Mutating a minibinder against an Erysipelotrichia N-acetyltransferase

A phenylalanine on a target helix is the landmark of this site, with an aspartate about one turn to either side and a beta strand nearby. The target is an N-acetyltransferase from Erysipelotrichia, possibly just one domain of it, and the binder has 76 residues. Every structure and outcome here is computed, and nothing has been measured.

Target sequence: MKCMIRYAMRDDIPAMTKIYNDAIKYSNATYDINPQSEAQRGVWFDAHQENNPILVFEVDDKIVGYTGLSPFGSDDGYLYSVNLCIYVDWSNRGEGYGSDLMFAILDIARARQDVHTVVSEITSSNVASIALHERFGFEFRGLVREVGYKFGEFHDMCYYQLMVNGKILSQT

Starting binder: MTEEELEEAREAAEEVFERYEAAGDSSSRPVYYFFYDPDRRVVYVLKFTYDPGSDTLTAELLRGDASVVRRFRPRR

Modelled complex:
Amino acid sequence: MKCMIRYAMRDDIPAMTKIYNDAIKYSNATYDINPQSEAQRGVWFDAHQENNPILVFEVDDKIVGYTGLSPFGSDDGYLYSVNLCIYVDWSNRGEGYGSDLMFAILDIARARQDVHTVVSEITSSNVASIALHERFGFEFRGLVREVGYKFGEFHDMCYYQLMVNGKILSQT
Amino acid sequence: MTEEELEEAREAAEEVFERYEAAGDSSSRPVYYFFYDPDRRVVYVLKFTYDPGSDTLTAELLRGDASVVRRFRPRR
């Protein structure tokens, strides 16, 4: 069984789009409401450059999940802070692939000199994702009540954070 | 690592070289290869890093407290 996590390529956009759209339709892992086209996800993919990796998990030549880092915010003062996302294809959930994706993306984050901290936004009812983050040393930082609206109700958002051991370029 | 695991690692390294060539990307982007036991638990992970300067692929074993660095050259 060939099990490889690697940087995403443009040819992976259809598979990542399907995974993301299933998350839109069936879960609170994203608060996007309408399915996105491959062209829209292509724009998302192109926004990820050297400092914002996207990794895919390939099992027997099929993409079963992906993960990525993105800027925490648009202001220049957020340069060293990233958000993390992990999406696993729904038919492949429960196989530990989310843990494998987390292992790989954090290994990259820790090796980089330009990542100081990693933040995840997790719907409070997503017990599996919370447990996964805690196993990797993420710590709870706060809850913002009822900021998500989906499936006819409001949802709370939890913030989890991991401080990584990347080299610090400067201190204040 | 066993002889069988080393042969699997060599096969994985060749697939990794093919992906670097197909992508047209000579950067040192890592690739992670996962090995599972029959119960679907991760036995070990290989981290491959390509160095275009030396044309070598380095494999680092990332399981438990054991890390073993291996170096591979492309067959070409």
């Amino acid at each position: 069984m060939k099990c490889m996590i690697r940087y995403a390529m443009r040819d992976d956009i259809p598979a990542m789009t399907k995974i993301y759209n299933d998350a839109i339709k069936y879960s609170n892992a994203t608060y996007d409401i309408n399915p996105q086209s491959e062209a829209q996800r292509g724009v998302w993919f192109d926004a990820h450059q050297e400092n914002n990796p996207i990794l895919v998990f390939e099992v027997d030549d099929k993409i079963v999940g992906y993960t990525g880092l993105s800027p925490f915010g648009s202001d220049d003062g957020y340069l060293y802070s990233v958000n993390l996302c992990i999406y696993v294809d729904w038919s492949n959930r429960g196989e530990g692939y989310g843990s494998d994706l987390m292992f790989a993306i954090l290994d990259i984050a820790r090796a980089r000199q330009d990542v100081h901290t990693v933040v995840s936004e997790i719907t409070s009812s997503n017990v599996a994702s919370i447990a996964l983050h805690e196993r990797f040393g993420f710590e709870f930082r706060g809850l913002v009540r009822e900021v998500g609206y989906k499936f006819g109700e409001f949802h709370d958002m939890c913030y989890y954070q991991l401080m990584v051991n990347g080299k610090i370029l400067s201190q204040t | 690592m066993t002889e069988e695991e080393l042969e699997e690692a060599r096969e994985a390294a060749e697939e990794v070289f093919e992906r670097y060539e197909a992508a047209g990307d000579s950067s040192s982007r890592p690739v992670y290869y996962f090995f599972y036991d029959p119960d679907r638990r991760v036995v070990y992970v290989l981290k491959f890093t390509y160095d275009p300067g030396s044309d070598t692929l380095t494999a680092e074993l990332l399981r438990g407290d054991a890390s073993v660095v291996r170096r591979f050259r492309p067959r070409r």

That phenylalanine is target F103, flanked by D100 and D107. The binder's first strand pairs with the target's strand at C3 and I5, its first helix lies over target K2, M4 and R6, and its other strands reach F103. Each round mutates the baseline, meaning the best design so far. Mutated positions always belong to the binder.

1. E15->D shortens a helix glutamate that rests against target K2 and forms a salt bridge with it. With the mutation in place, the target is predicted to be engaged about as well as by the baseline, which stays. The aspartate loses the packing but keeps the salt bridge, so the extra methylene seems to matter little.

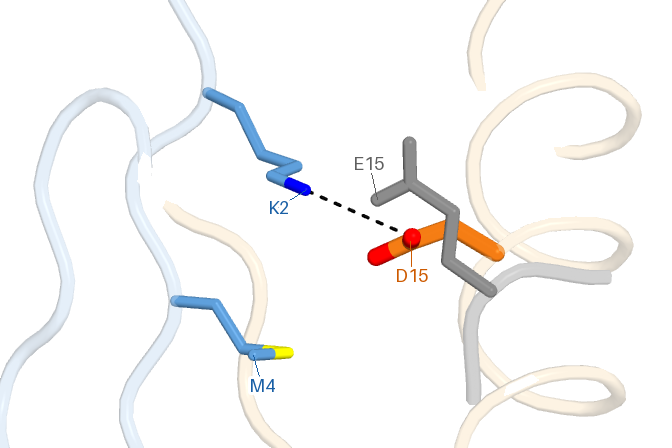
E15->D beside target K2 and M4, with the old side chain gray, the new one orange and target residues blue. Only one of the repeated predictions is pictured each time, with dashes for its possible hydrogen bonds; only those that persist from model to model count as bonds in the text.

2. K47->L replaces a second-strand lysine that lies against target D107 and pairs with its charge. The variant's predicted grip is looser than before, and it is dropped. Leucine finds no lasting partner, and contacts around target M4 rearrange. A hydrocarbon side chain probably cannot make up for the lost salt bridge.

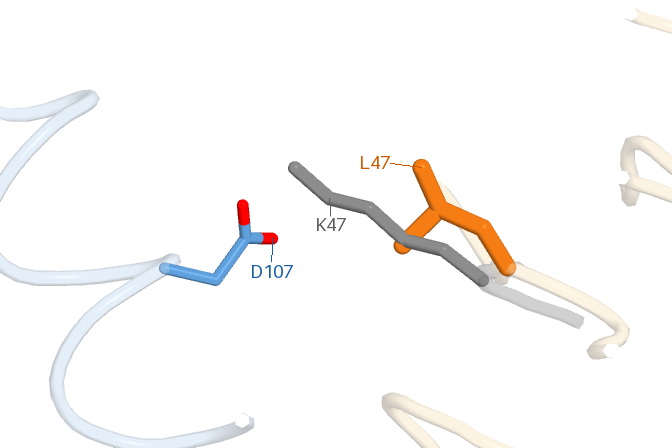
K47->L near target D107.

3. R40->I changes a loop arginine that only grazes target M1, E95 and Y97. The variant shows greatly reduced binding in the prediction, with no reliable placement on the target, and is discarded. Such faint contacts do not explain so large an effect, though the loop may need a polar residue here.

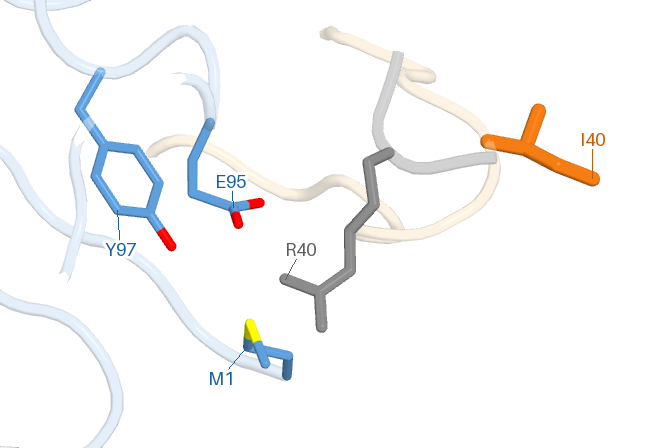
R40->I near target M1, E95 and Y97.

4. A23->M, R29->M and Y32->E come together. Binder A23 skims target M9, and R29 leans on target Y7. Binder Y32 pairs its backbone with target I5, lies across A104, D107 and I108, and hydrogen-bonds to D107. The target is predicted to be engaged far worse than by the baseline, which stays. The complex is too uncertain to read. Placing glutamate beside D107 is a plausible cause, but this round cannot separate the mutations.

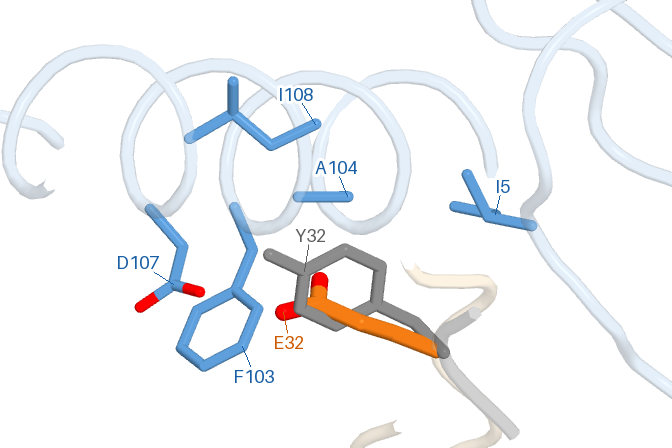
Y32->E overlaid on the baseline pose, with target I5, A104, D107 and I108.

5. V31->W, F34->W and K47->Y bring in large aromatics. Binder V31 touches target M4, and K47 pairs with target D107. Binder F34 bonds through its backbone to target C3 and sets its ring against I5, F57 and D100. The modelled grip is far looser, with no dependable docking, so the baseline holds. Crowding along the paired strands could add to the cost of losing the lysine.

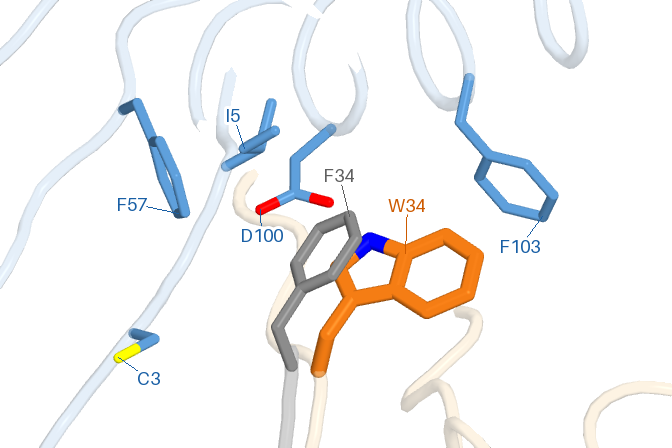
F34->W overlaid on the baseline pose, with target C3, I5, F57, D100 and F103.

6. P30->R, Y36->N and K47->E alter the proline against target I108, the tyrosine that touches target C3 and hydrogen-bonds to D100, and the lysine at target D107. Predicted binding falls sharply, no convincing complex forms, and the set is dropped. Glutamate at binder 47 would turn attraction to D107 into repulsion, although either of the other mutations could contribute.

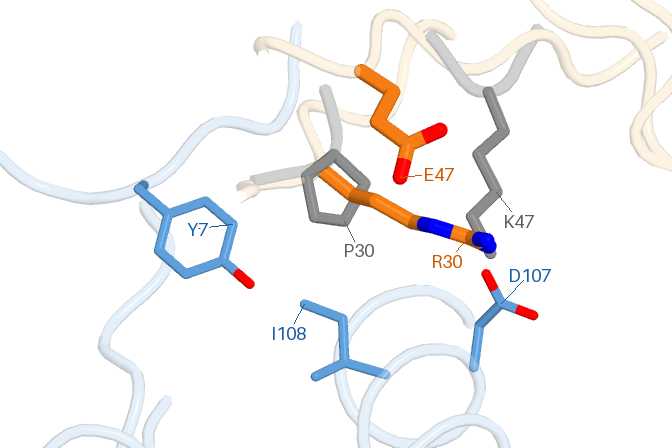
P30->R and K47->E near target Y7, D107 and I108.

7. Y32->R, on its own, replaces the tyrosine spanning target A104, D107 and I108. The target is predicted to be engaged far worse than by the baseline, and the variant, which finds no settled position, is discarded. Arginine could in principle pair with D107, so a complementary charge apparently cannot stand in for a ring covering the helix.

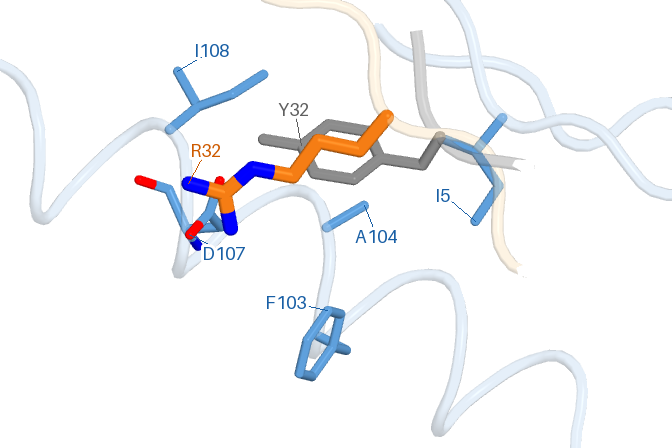
Y32->R overlaid on the baseline pose, with target I5, A104, D107 and I108.

8. G64->S changes a loop glycine with no persistent target contact. The predicted grip is far tighter than before, and this becomes the baseline. The serine stays off the target too. Elsewhere, binder A12 now meets target K2 and M4, and binder V16 meets M4, while binder E15, R19 and V31 lose packing in that area. The effect looks indirect, perhaps through a less flexible loop, but the contacts do not establish the cause.

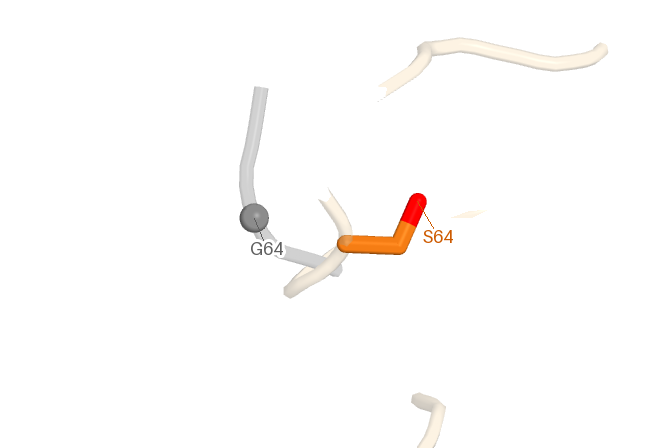
G64->S, with no target residue close enough to draw.

9. V16->L, V31->R and R63->H are combined. In the new baseline, binder V16 sits against target M4 and R6, V31 brushes target M4 and I5, and R63 lies on target F103. The variant shows reduced binding in the model and is not kept. R31 reaches M4, but L16 loses its hold, H63 only skims F103, and binder A12 leaves K2 and M4. Poorer seating of the binder helix may be responsible, though no mutation is isolated.

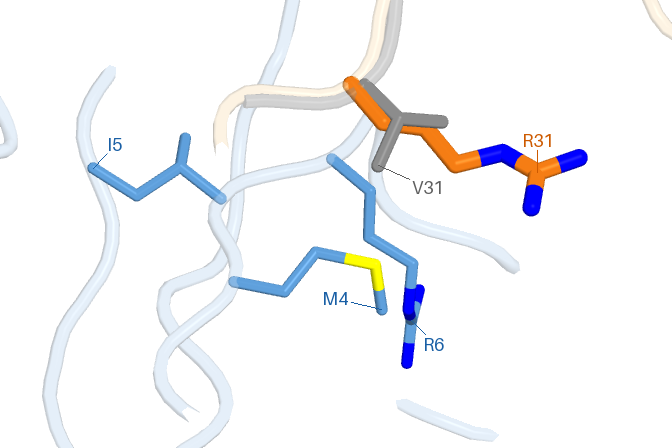
V31->R near target M4, I5 and R6.

10. Y32->E now appears alone, replacing the ring that touches target I5, A104, D107 and I108. The target is predicted to be engaged far worse than by the baseline, without a credible bound arrangement, and the baseline stays. This mutation could therefore account for round 4 by itself. Since both charges fare badly here, losing the tyrosine is the likely common cause.

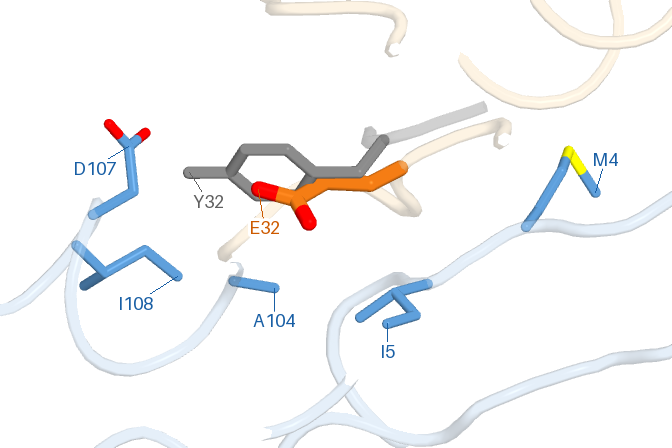
Y32->E overlaid on the baseline pose, with target M4, I5, A104, D107 and I108.

11. V16->I, R29->N and V43->R change the valine on target M4 and R6, the arginine on target Y7, and a second-strand valine with no regular partner. The predicted grip is tighter, and all three are carried forward. I16 keeps both contacts, N29 makes a hydrogen bond with Y7 involving the backbone, and R43 has no stable contact. Binder S28 also gains Y7, and binder A66 gains target F103 and D107. Isoleucine may preserve valine's beta-branched fit where leucine did not, but the credit belongs to the set.

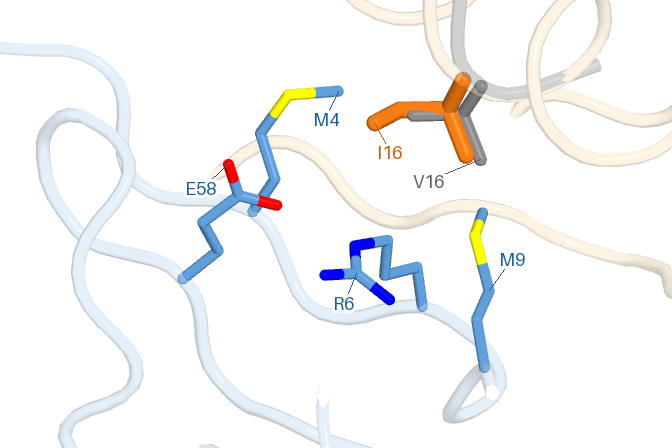
V16->I near target M4, R6, M9 and E58.

12. F34->Q replaces the ring now lying against target I5, D100 and F103. The variant shows reduced predicted binding and is dropped. Glutamine keeps the backbone bond to C3 and touches C3, I5, F57 and D100, but not F103. Binder R43 gains a salt bridge to D100, while binder Y36 loses its C3 contact and D100 hydrogen bond, and binder R40 loses a salt bridge to target E95. An amide probably suits this largely hydrophobic spot less well than a ring.

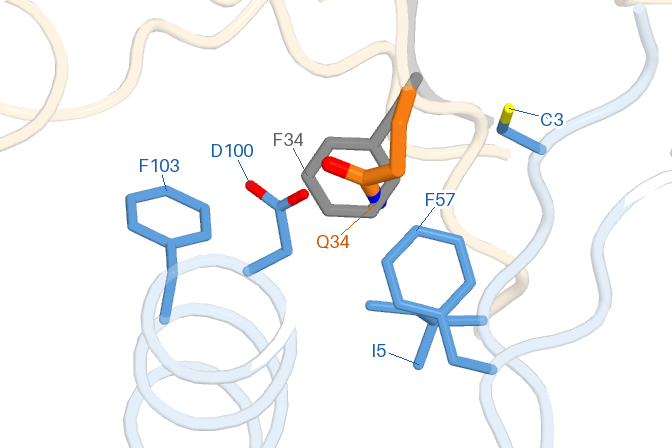
F34->Q among target C3, I5, F57, D100 and F103.

13. L62->W enlarges the third-strand leucine resting on target F103. The target is predicted to be engaged worse than by the baseline, which stays. Tryptophan still touches F103, and binder R43 gains contacts, but binder Y32, Y33 and Y36 lose their packing with target I108, K2 and C3, respectively. The bulk seems to nudge the first strand out of its seat.

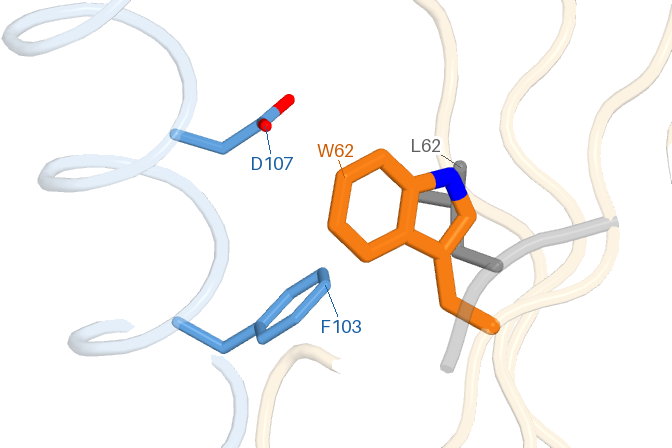
L62->W near target F103 and D107.

14. Y33->F removes the hydroxyl from a tyrosine lying against target K2 and M4. The modelled grip is looser than before, so the tyrosine stays. Phenylalanine keeps M4 but loses K2, and the salt bridge from binder R19 to target E58 also goes. The polar tip may help the ring sit beside the lysine, although no hydrogen bond is evident there.

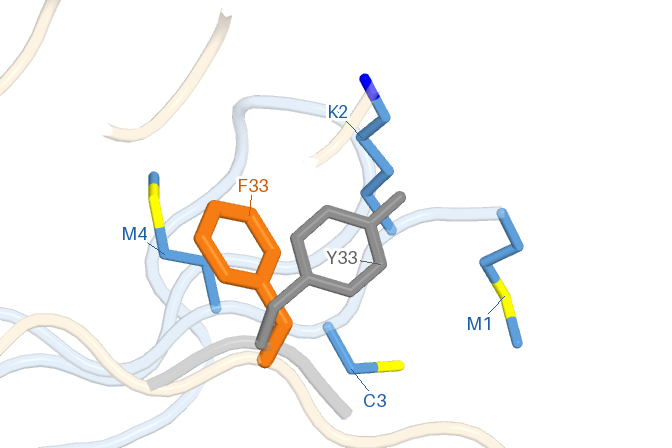
Y33->F beside target M1, K2, C3 and M4.

15. Y36->R, V45->I and A66->G alter the tyrosine on target C3 and D100, the valine on target F103, and the alanine on target F103 and D107. Predicted binding is greatly reduced, and the set is discarded. R36 forms a salt bridge with D100, touches Y97 and bonds to the E95 backbone, but gives up C3. I45 keeps F103, G66 scarcely reaches it, and binder A12 and I16 come off target M4. The new polar contacts apparently do not repay the lost packing, whichever mutation causes it.

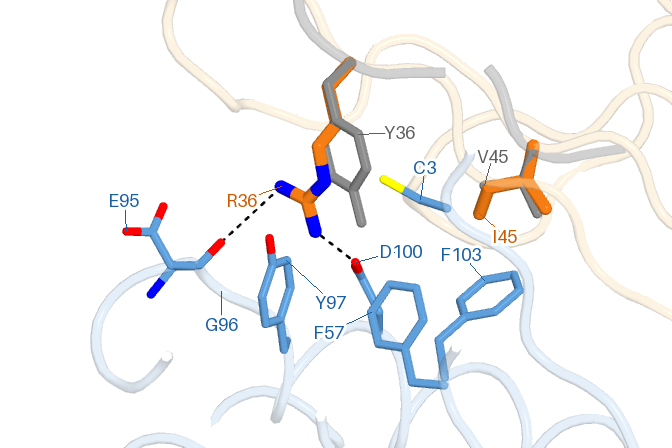
Y36->R and V45->I near target C3, E95, Y97, D100 and F103.

16. G24->N changes another loop glycine with no lasting target contact. The target is predicted to be engaged about as well as by the baseline, which is retained. Asparagine also stays clear of the target. Replacing a loop glycine is evidently no general recipe for improvement.

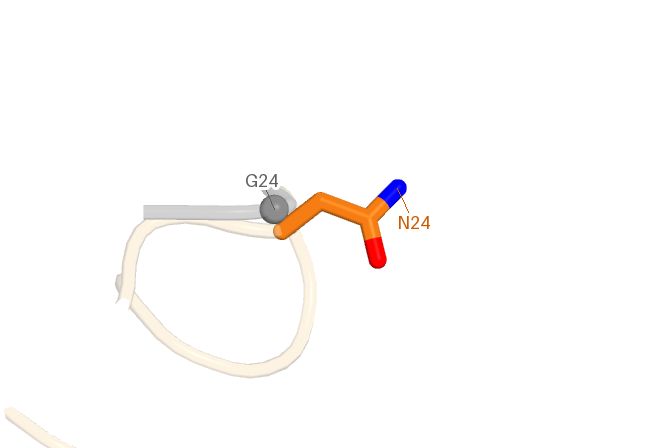
G24->N, with no target residue close enough to draw.

17. S28->A, Y32->S and Y33->Q replace the serine on target Y7, the tyrosine against the target helix, and the tyrosine on target K2 and M4. The predicted grip is far looser, and the baseline holds. A28 shifts to target M9, Q33 makes only glancing contact, and S32 keeps just its backbone bond to I5. Strand pairing survives but seems insufficient without the rings, in line with the separate mutations at 32 and 33.

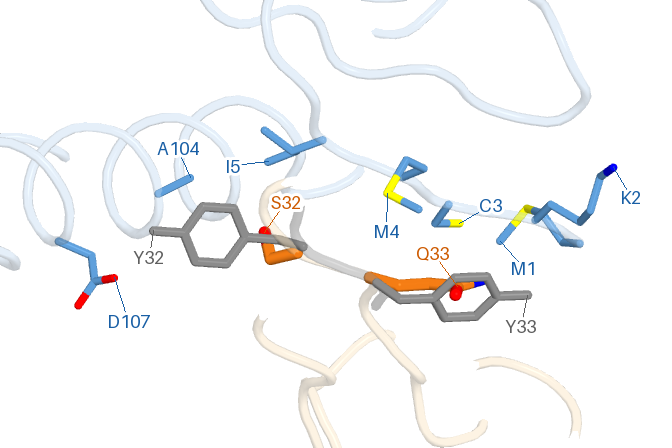
Y32->S and Y33->Q near target K2, M4, I5, A104 and D107.

18. F34->I, R41->S and L62->W change the ring on target I5, D100 and F103, a loop arginine with no regular partner, and the leucine on target F103. The variant shows reduced binding in the prediction and is not kept. S41 stays off the target and W62 still meets F103. I34 loses F103, as glutamine did, and binder Y36 and R40 lose the same contacts as in round 12. This hints that position 34 needs an aromatic shape, but L62->W is unfavorable alone and could explain the decline.

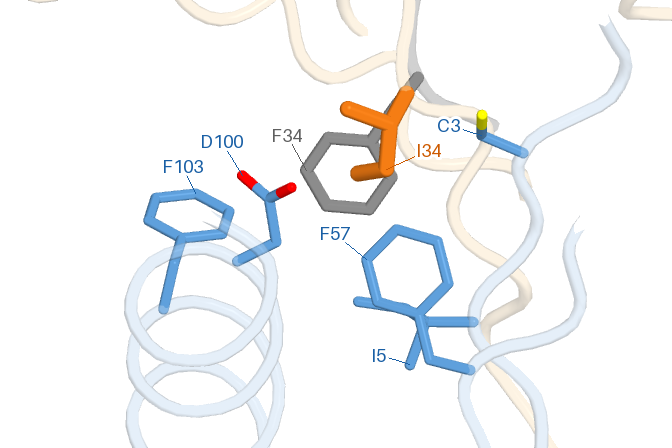
F34->I among target C3, I5, F57, D100 and F103.

The best design overall comes from round 11 and carries V16->I, R29->N, V43->R and G64->S. It is predicted to bind far better than the start, with a confidently modelled interface.

Final binder: MTEEELEEAREAAEEIFERYEAAGDSSSNPVYYFFYDPDRRVRYVLKFTYDPGSDTLTAELLRSDASVVRRFRPRR

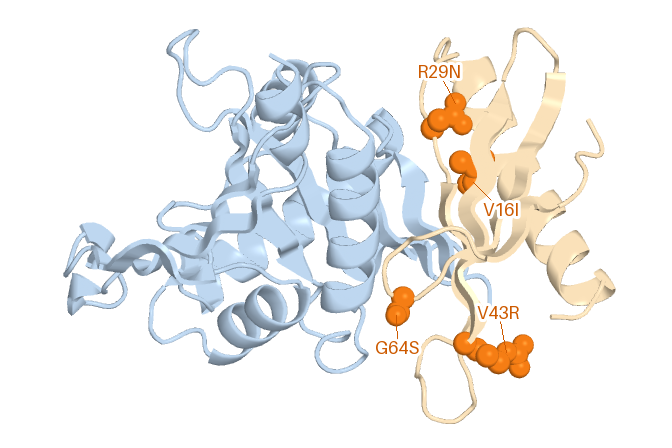
The final complex, with the target pale blue, the binder pale orange and side chains that differ from the start as orange spheres.

The predictions favor a binder strand that pairs with target C3 and I5 and carries aromatic side chains. Tyrosine at binder 32, covering target A104 and I108 and bonding to D107, has the strongest support. Tyrosine is also preferred at 33, against target K2 and M4, and phenylalanine at 34, between target I5 and F103. Binder Y36 links target C3 and D100, though it is never mutated alone.

Around that strand, the models favor lysine at binder 47 for target D107, arginine at 40 near target E95, and modest aliphatic residues at 45, 62 and 66 around target F103. On the binder helix, valine or isoleucine at 16 fits target M4 and R6, while R19 pairs with target E58. Serine at 64 helps without touching the target. The changes to avoid, by these predictions, are charged or small residues at 32, loss of the positive charge at 40 or 47, tryptophan at 62, and trading aromatic packing for extra salt bridges.